# Designing a minibinder against YjcQ

The target is the YjcQ protein from Eggerthellaceae.

Target sequence: MSSDDFDVIVYKVLAYIMACAKADVVPSIAKAREISKAGSVYWAMVARSMVADGLIVGVSVETYYDGTSEVTAGTDFGITQRGAQYLRDSSKMREAAHLLGSAFTESLPILIEATKALL

Starting binder: SPRRRRLIRRIRRVLRRARRRARELEEEFRRNPDPLRRDALDFVIDAFDEAIFLLEQRLAALEAGGPGTNDPEYLRERERLAELVEQLIRASQ

Predicted structure:
Amino acid sequence: MSSDDFDVIVYKVLAYIMACAKADVVPSIAKAREISKAGSVYWAMVARSMVADGLIVGVSVETYYDGTSEVTAGTDFGITQRGAQYLRDSSKMREAAHLLGSAFTESLPILIEATKALL
Amino acid sequence: SPRRRRLIRRIRRVLRRARRRARELEEEFRRNPDPLRRDALDFVIDAFDEAIFLLEQRLAALEAGGPGTNDPEYLRERERLAELVEQLIRASQ
Repeated sequence: MSSDDFDVIVYKVLAYIMACAKADVVPSIAKAREISKAGSVYWAMVARSMVADGLIVGVSVETYYDGTSEVTAGTDFGITQRGAQYLRDSSKMREAAHLLGSAFTESLPILIEATKALL
Repeated sequence: SPRRRRLIRRIRRVLRRARRRARELEEEFRRNPDPLRRDALDFVIDAFDEAIFLLEQRLAALEAGGPGTNDPEYLRERERLAELVEQLIRASQ
């Protein structure tokens, strides 16, 4: 089963869908599932969350009485503008973390403290 | 109130740390000729600017003795900063 964090899976799936869009190719829900490396329960949870958050369209998640789930896609399967923004923000953040190293990681505790102090 | 005074002291402490760190990042930005590293620094500096702005607003409200923590716009901006920080945490992994 996948050990990737939820947000890593979302990033990878959105990146795949965006790459398909740029290549003028219809994305495959089966390929997205392969990229996730998640088992069926976890994959269904990720897919449901992406739909609920408005990051993708054209995906349905059905959970059956026996507890199994099916994630299917229609011909309108794609990334939304909100999903594209999420992908751009995640890509910039990953590049910043990579380029900055300790300058990035030393900054993070202070930003965390700031968010807590605002509560 | 003792609770309000403790919060004011905490916010002042976090502001000092945030301002100092932002200045250190700005100095690195000025010294660094690499455009990609400068863009990355600018991104992190922008996060600090937003945090400092929100902290300054909260401090001002607390020092004025008002209950300004329920302003919907303030709460919305606070939530946006929290989401940004969560994304930064995940990016560091």

All structures and binding effects here are computed predictions, not measurements.

## Contacts along the target's C-terminal helices

Problem: The first candidate edits the binder with L25S and R90K. L25 grazes target A103 and S107, and R90 forms a salt bridge with target D7. Would you expect these edits to loosen the binder's hold?

Solution: Yes, the predicted hold loosens. Neither new residue keeps steady contact, so lysine apparently cannot replace arginine's bridge, though either edit could be responsible. The start remains the running best, and edits carry forward only when they improve on it.

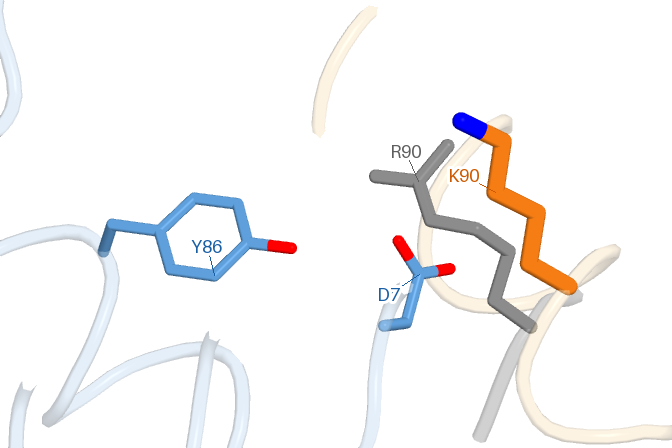
R90K near target D7 and Y86, with the old side chain gray, the new orange and target residues blue. Here and below, any dashes link polar atoms that lie close in one sampled model; the text counts only contacts that most of the models share.

Problem: Next come L41I and R76D. L41 packs against target L100, while R76 has no steady partner. True or false: binding changes very little from the running best.

Solution: True, as modelled. I41 touches target L99 instead, and D76 makes no lasting contact. Trading one leucine neighbor for another probably preserves the hydrophobic packing.

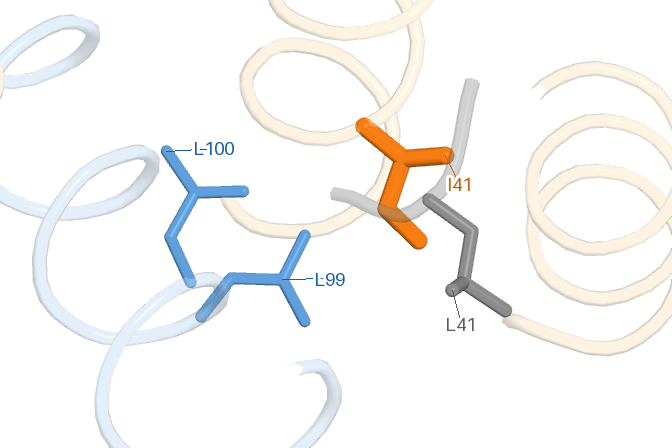
L41I with target L99 and L100.

Problem: Binder A40 rests on target A96, L99 and L100, and binder L88 on target M93, F104 and L108. Is A40M with L88F an upgrade?

Solution: No, more of a predicted sidegrade. M40 also reaches target K92 and E95, and F88 adds target L111. Both sites seem to accept larger hydrophobic groups, without net benefit.

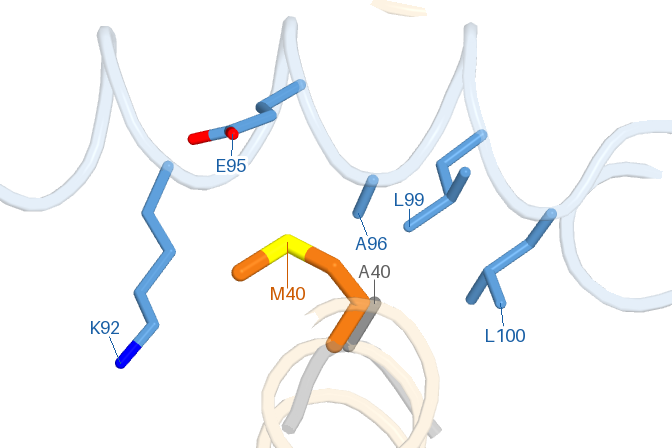
A40M with target K92, E95, A96, L99 and L100.

Problem: Consider R17M, L25R and V85I. R17 touches target I110 and pairs with E113, L25 grazes target A103 and S107, and V85 meets target L111, I112 and T115. Sort this candidate: stronger binder, weaker binder, or no change.

Solution: Weaker binder, by prediction. R25 hydrogen-bonds to target S107, but M17 loses the salt bridge, I85 loses target T115, and binder R21 gives up its polar contacts. Together, these losses may outweigh the gain.

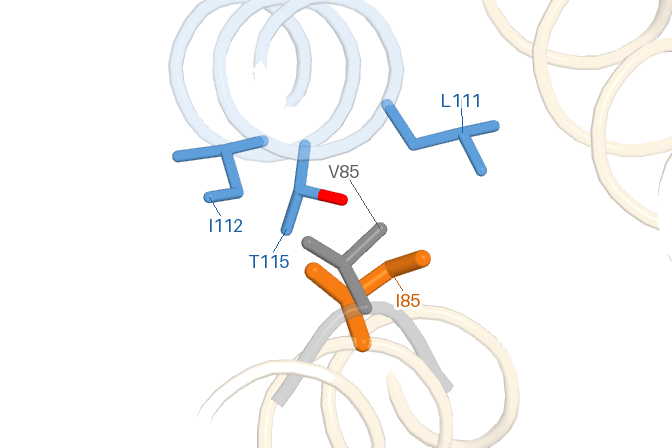
V85I with target L111, I112 and T115.

Problem: Binder R17 and R21 touch target I110 and form salt bridges with E113 and E106, respectively. R21 also hydrogen-bonds to target S107 and the A103 backbone. Does the R17E, R21A variant lose affinity?

Solution: Yes, predicted affinity falls, and no reliable binding arrangement emerges. Glutamate probably repels target E113, while alanine's side chain cannot hydrogen-bond.

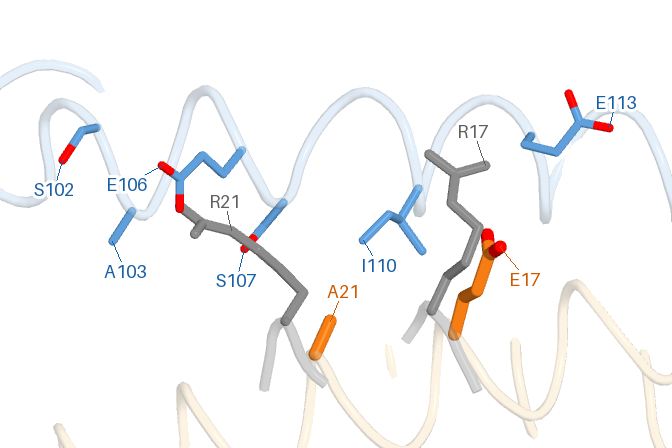
R17E and R21A near target A103, E106, S107, I110 and E113.

Problem: This candidate carries R10N, R37Y and F48L. R10 brushes target K116 and A117, R37 contacts target L100 and the L99 backbone, and F48 covers target S107, I110 and L111. Would it bind weaker than the running best, or stronger?

Solution: Weaker, most likely, with its modelled placement uncertain. Leucine may underfill the space that the phenylalanine ring occupies, although no edit is isolated.

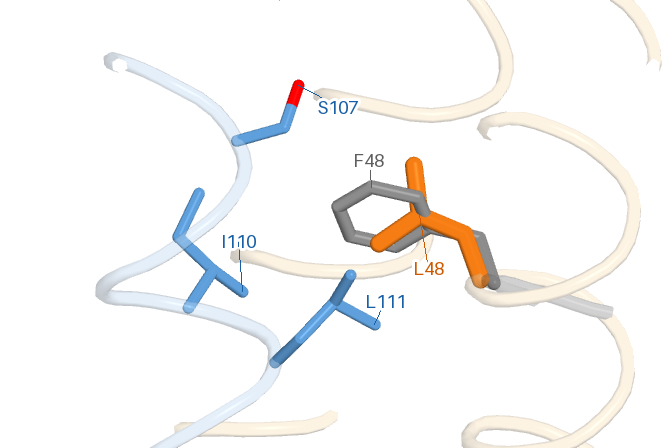
F48L, overlaid on the earlier pose, with target S107, I110 and L111.

## Around target M93 and T115

Problem: Binder L84 leans on target M93, and binder Q93 skims target D5. Would you expect L84E with Q93R to loosen the hold?

Solution: Yes, the predicted hold loosens greatly, leaving no trustworthy pose. A carboxylate beside the nonpolar methionine is a plausible cause.

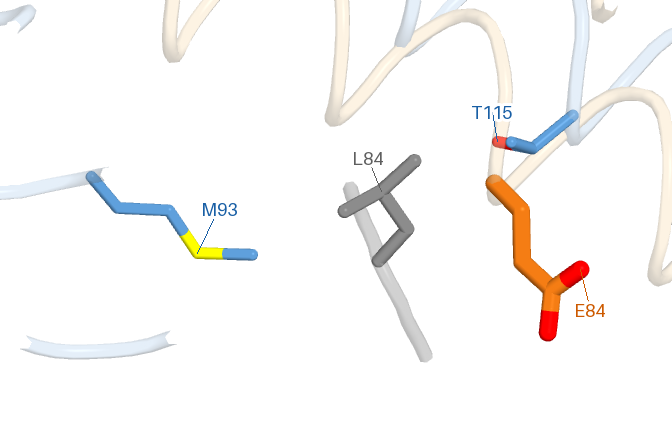
L84E, overlaid on the earlier pose, with target M93 and T115.

Problem: Take R10K, L55T and V85R. R10 brushes target K116 and A117, L55 meets target A114 and L118, and V85 meets target L111, I112 and T115. True or false: binding changes very little.

Solution: True, in the prediction. K10 has no steady partner, T55 only grazes its neighbors, and R85 retains just target T115. The contacts do not explain this tolerance.

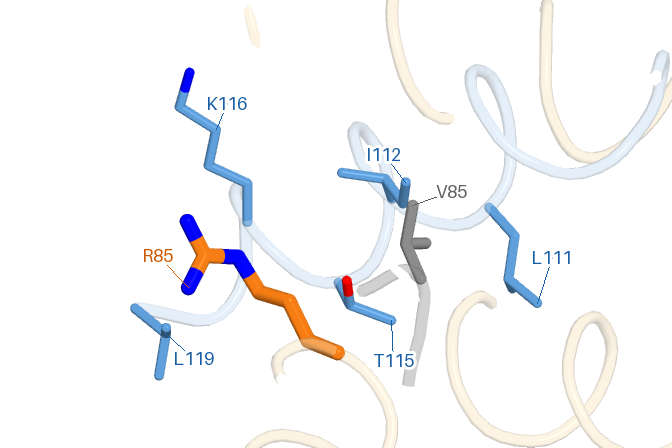
V85R with target L111, I112, T115, K116 and L119.

Problem: Binder R37 contacts target L99 and L100, L81 rests on target T115, and binder A82 just reaches that threonine. Is the combination R37I, L81Y and A82T an upgrade?

Solution: No, a computed sidegrade. Y81 adds target L118 and hydrogen-bonds to the L111 backbone, while I37 touches target L99 without arginine's hydrogen bond. T82 stays marginal. Gains and losses may cancel.

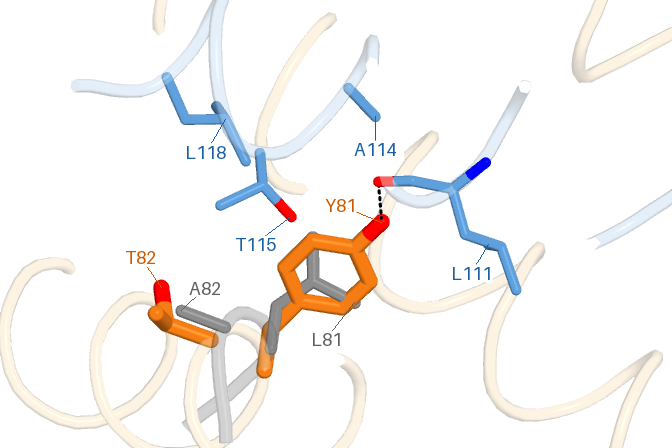
L81Y and A82T with target L111, A114, T115 and L118.

Problem: The edits are R37M, F43W and R90Y. R37 contacts target L99 and L100, F43 lies against target M93, and R90 pairs with target D7. Which bin fits: stronger binder, weaker binder, or no change?

Solution: Weaker binder, as modelled, and the pose shifts. M37 touches target A96 and L99, W43 loses steady contact, and Y90 only skims target K22 and L87. Position 90 again lacks its salt bridge, which may contribute.

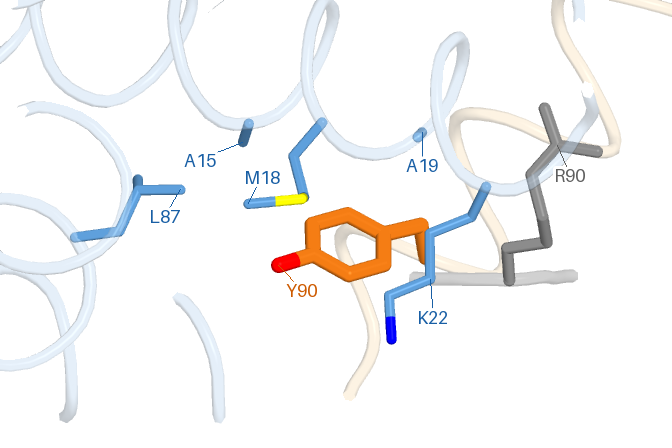
R90Y near target M18, K22 and L87, with the old binder overlaid on the new pose.

## Around target S107, L111 and D89

Problem: Binder R21 contacts target A103, E106, S107 and I110, and binder A47 touches target L111. Does the R21Q, A47V variant lose affinity?

Solution: No, it gains predicted affinity and becomes the running best, so both edits carry forward. Q21 keeps the hydrogen bond to target S107 and the packing on I110, suggesting that the E106 salt bridge is dispensable. V47 may fit target L111 more snugly, and binder E83 gains a bridge to target R82. Neither edit can take sole credit.

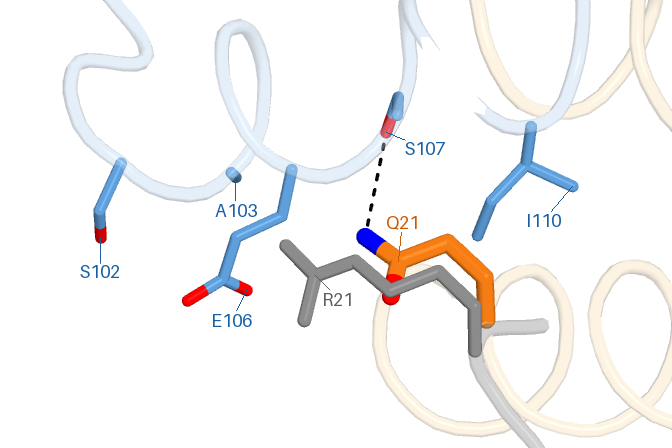
R21Q near target A103, E106, S107 and I110.

Problem: Now try F43H, I89T and A91G. F43 touches target K92 and M93, I89 target L108 and I112, and A91 target M93 and R94. Would this candidate bind weaker than the running best, or stronger?

Solution: Weaker, the model suggests. H43 keeps target M93, T89 hardly reaches target L108, and G91 makes a backbone hydrogen bond to target H98. Reduced nonpolar packing at 89 and 91 is the likely cost, and glycine may also destabilize the helix.

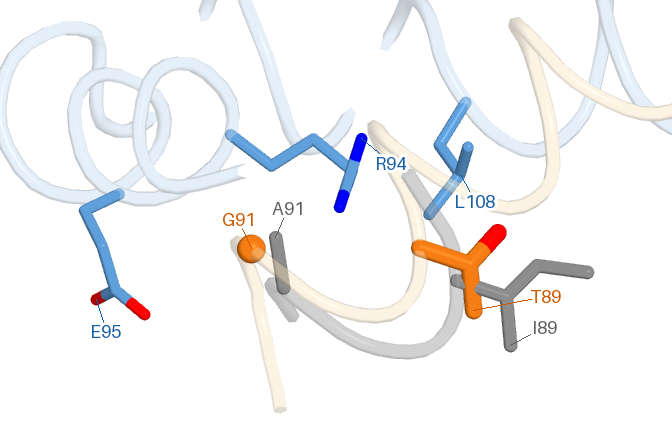
A91G and I89T near target R94, E95 and L108, with the old binder overlaid on the new pose.

Problem: Binder V44 grazes target A96, L100 and S107, L55 meets target A114 and L118, and Q87 meets target Y86 and M93. Would you expect V44H, L55Y and Q87Y to loosen the hold?

Solution: Yes, the predicted hold is far looser, with no dependable placement. Three added rings may crowd the interface.

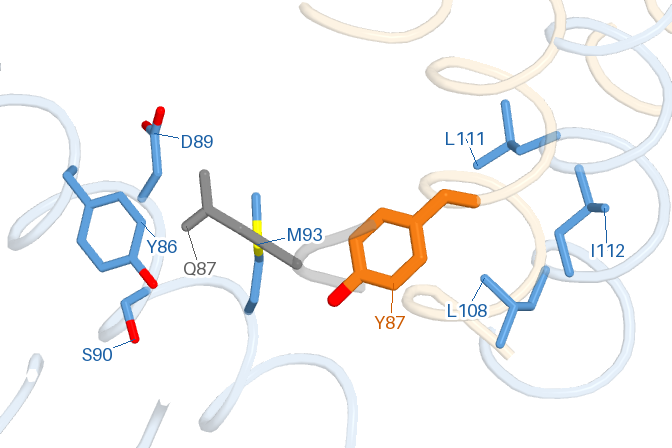
Q87Y, overlaid on the earlier pose, near target Y86, D89, S90 and M93.

## The interface edges at target L99, L118 and K92

Problem: Binder R13 has no steady partner, while R37 touches target L100 and hydrogen-bonds to the L99 backbone. True or false: R13H with R37K changes binding very little.

Solution: True, by prediction. H13 remains unengaged and K37 only brushes the two leucines, so the hydrogen bond probably contributes little.

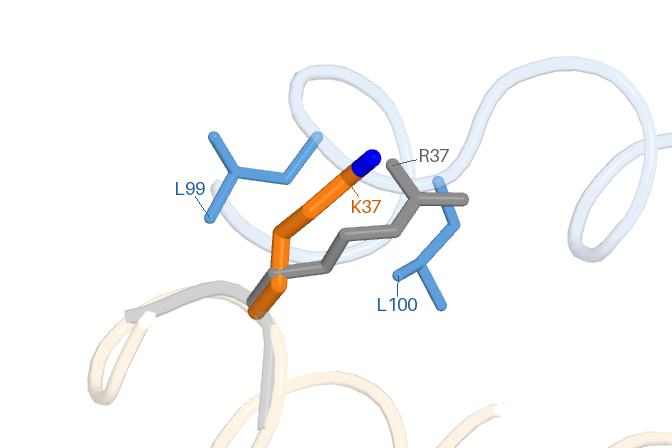
R37K with target L99 and L100.

Problem: Binder R58 touches target L118 and hydrogen-bonds to the A117 backbone, R80 pairs with target D89, and L81 rests on target T115. Is the set R58I, R80E and L81F an upgrade?

Solution: No, a large predicted downgrade. The pose shifts, I58 and E80 lose steady contact, and F81 moves to target L111. Charge reversal opposite target D89 is a likely contributor.

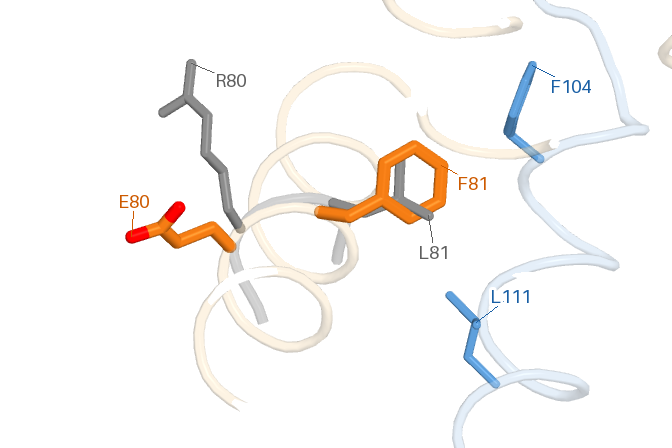
L81F and R80E with target F104 and L111, the old binder overlaid on the new pose.

Problem: Consider F43D, R58Y and Q87A. F43 touches target K92 and M93, R58 target A117 and L118, and Q87 target Y86 and M93. Sort this candidate: stronger binder, weaker binder, or no change.

Solution: Stronger binder, as computed, so all three edits join the running best. D43 lies against target K92, Y58 against target L118, and A87 against target D89 and M93. Aspartate may suit the lysine's charge, though no salt bridge appears, and alanine may allow a closer fit. Their separate effects are unknown.

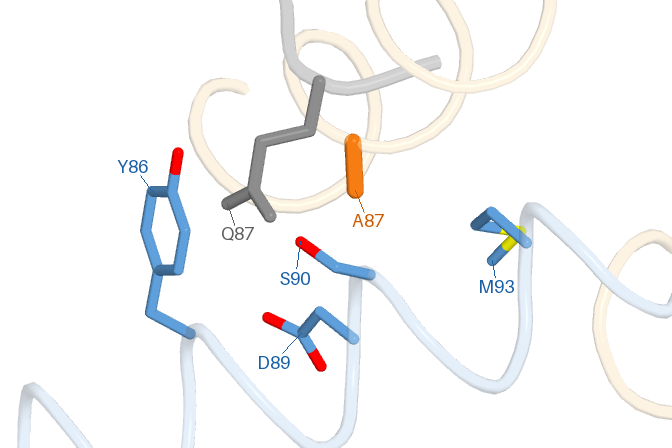
Q87A with target Y86, D89, S90 and M93.

Problem: Binder V14 packs against target E113 and A114, D43 against target K92, and L54 against target L118. Does the V14Y, D43W, L54E variant lose affinity?

Solution: Yes, predicted affinity drops sharply, and no credible pose remains. The large rings may not fit, and glutamate is a poor partner for leucine.

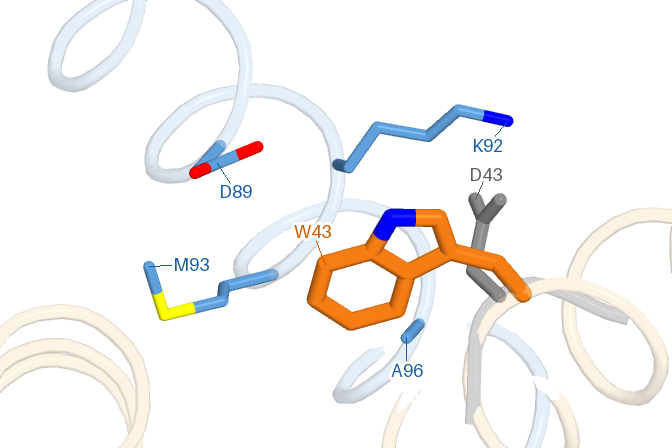
D43W near target D89, K92, M93 and A96.

Problem: The edits are R10Q, L25P and R37K. R10 touches target A117, L25 grazes target A103 and S107, and R37 hydrogen-bonds to the backbone of target L99. Would this candidate bind weaker than the running best, or stronger?

Solution: Weaker, most likely. In the model, Q10 hardly reaches target A117, P25 touches target L100, and K37 touches target L99. Since R37K was tolerated earlier, proline distorting the binder's first helix is a likelier cause.

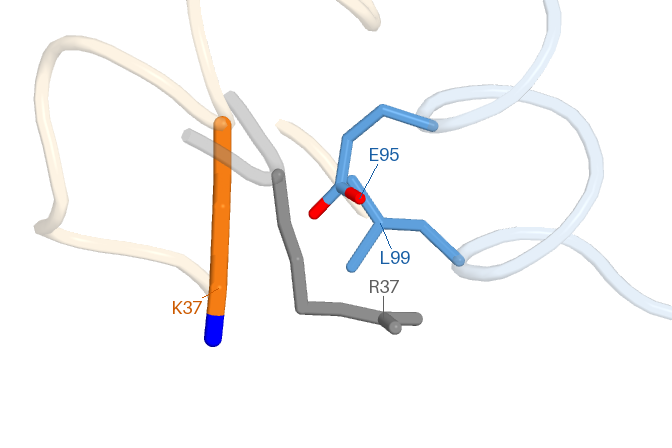
R37K near target E95 and L99, with the old binder overlaid on the new pose.

## What YjcQ wants from a binder

The overall best carries R21Q, F43D, A47V, R58Y and Q87A. It is predicted to bind far better than the start, with a confidently modelled interface.

Final binder: SPRRRRLIRRIRRVLRRARRQARELEEEFRRNPDPLRRDALDDVIDVFDEAIFLLEQYLAALEAGGPGTNDPEYLRERERLAELVEALIRASQ

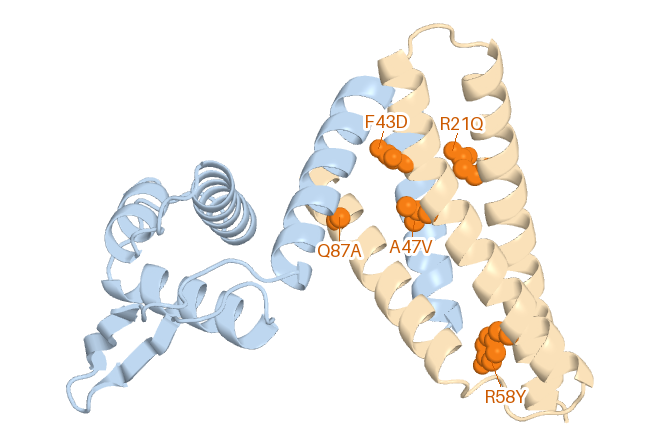
The final complex, with the target pale blue, the binder pale orange and side chains changed from the start as orange spheres.

The predictions favor nonpolar cover along the target's C-terminal helices. Binder V47 and F48 meet target L111, binder L88 meets target M93, F104 and L108, and binder I89 meets target I112. Binder A40 and L41 cover target L100, while binder L54 and Y58 cover target L118.

Around this core, they favor arginines at binder 17, 80 and 90, facing target E113, D89 and D7, and glutamine at 21 for target S107. Small side chains appear to suit binder 14, 87 and 91, and aspartate suits 43. Binder 37 tolerates several replacements.

Candidates predicted to bind less well suggest avoiding acidic residues at binder 17, 54, 80 and 84, bulky rings at 14, 44 and 87, tryptophan at 43, and proline or glycine within helices. Because every candidate combines edits, these preferences remain inferences.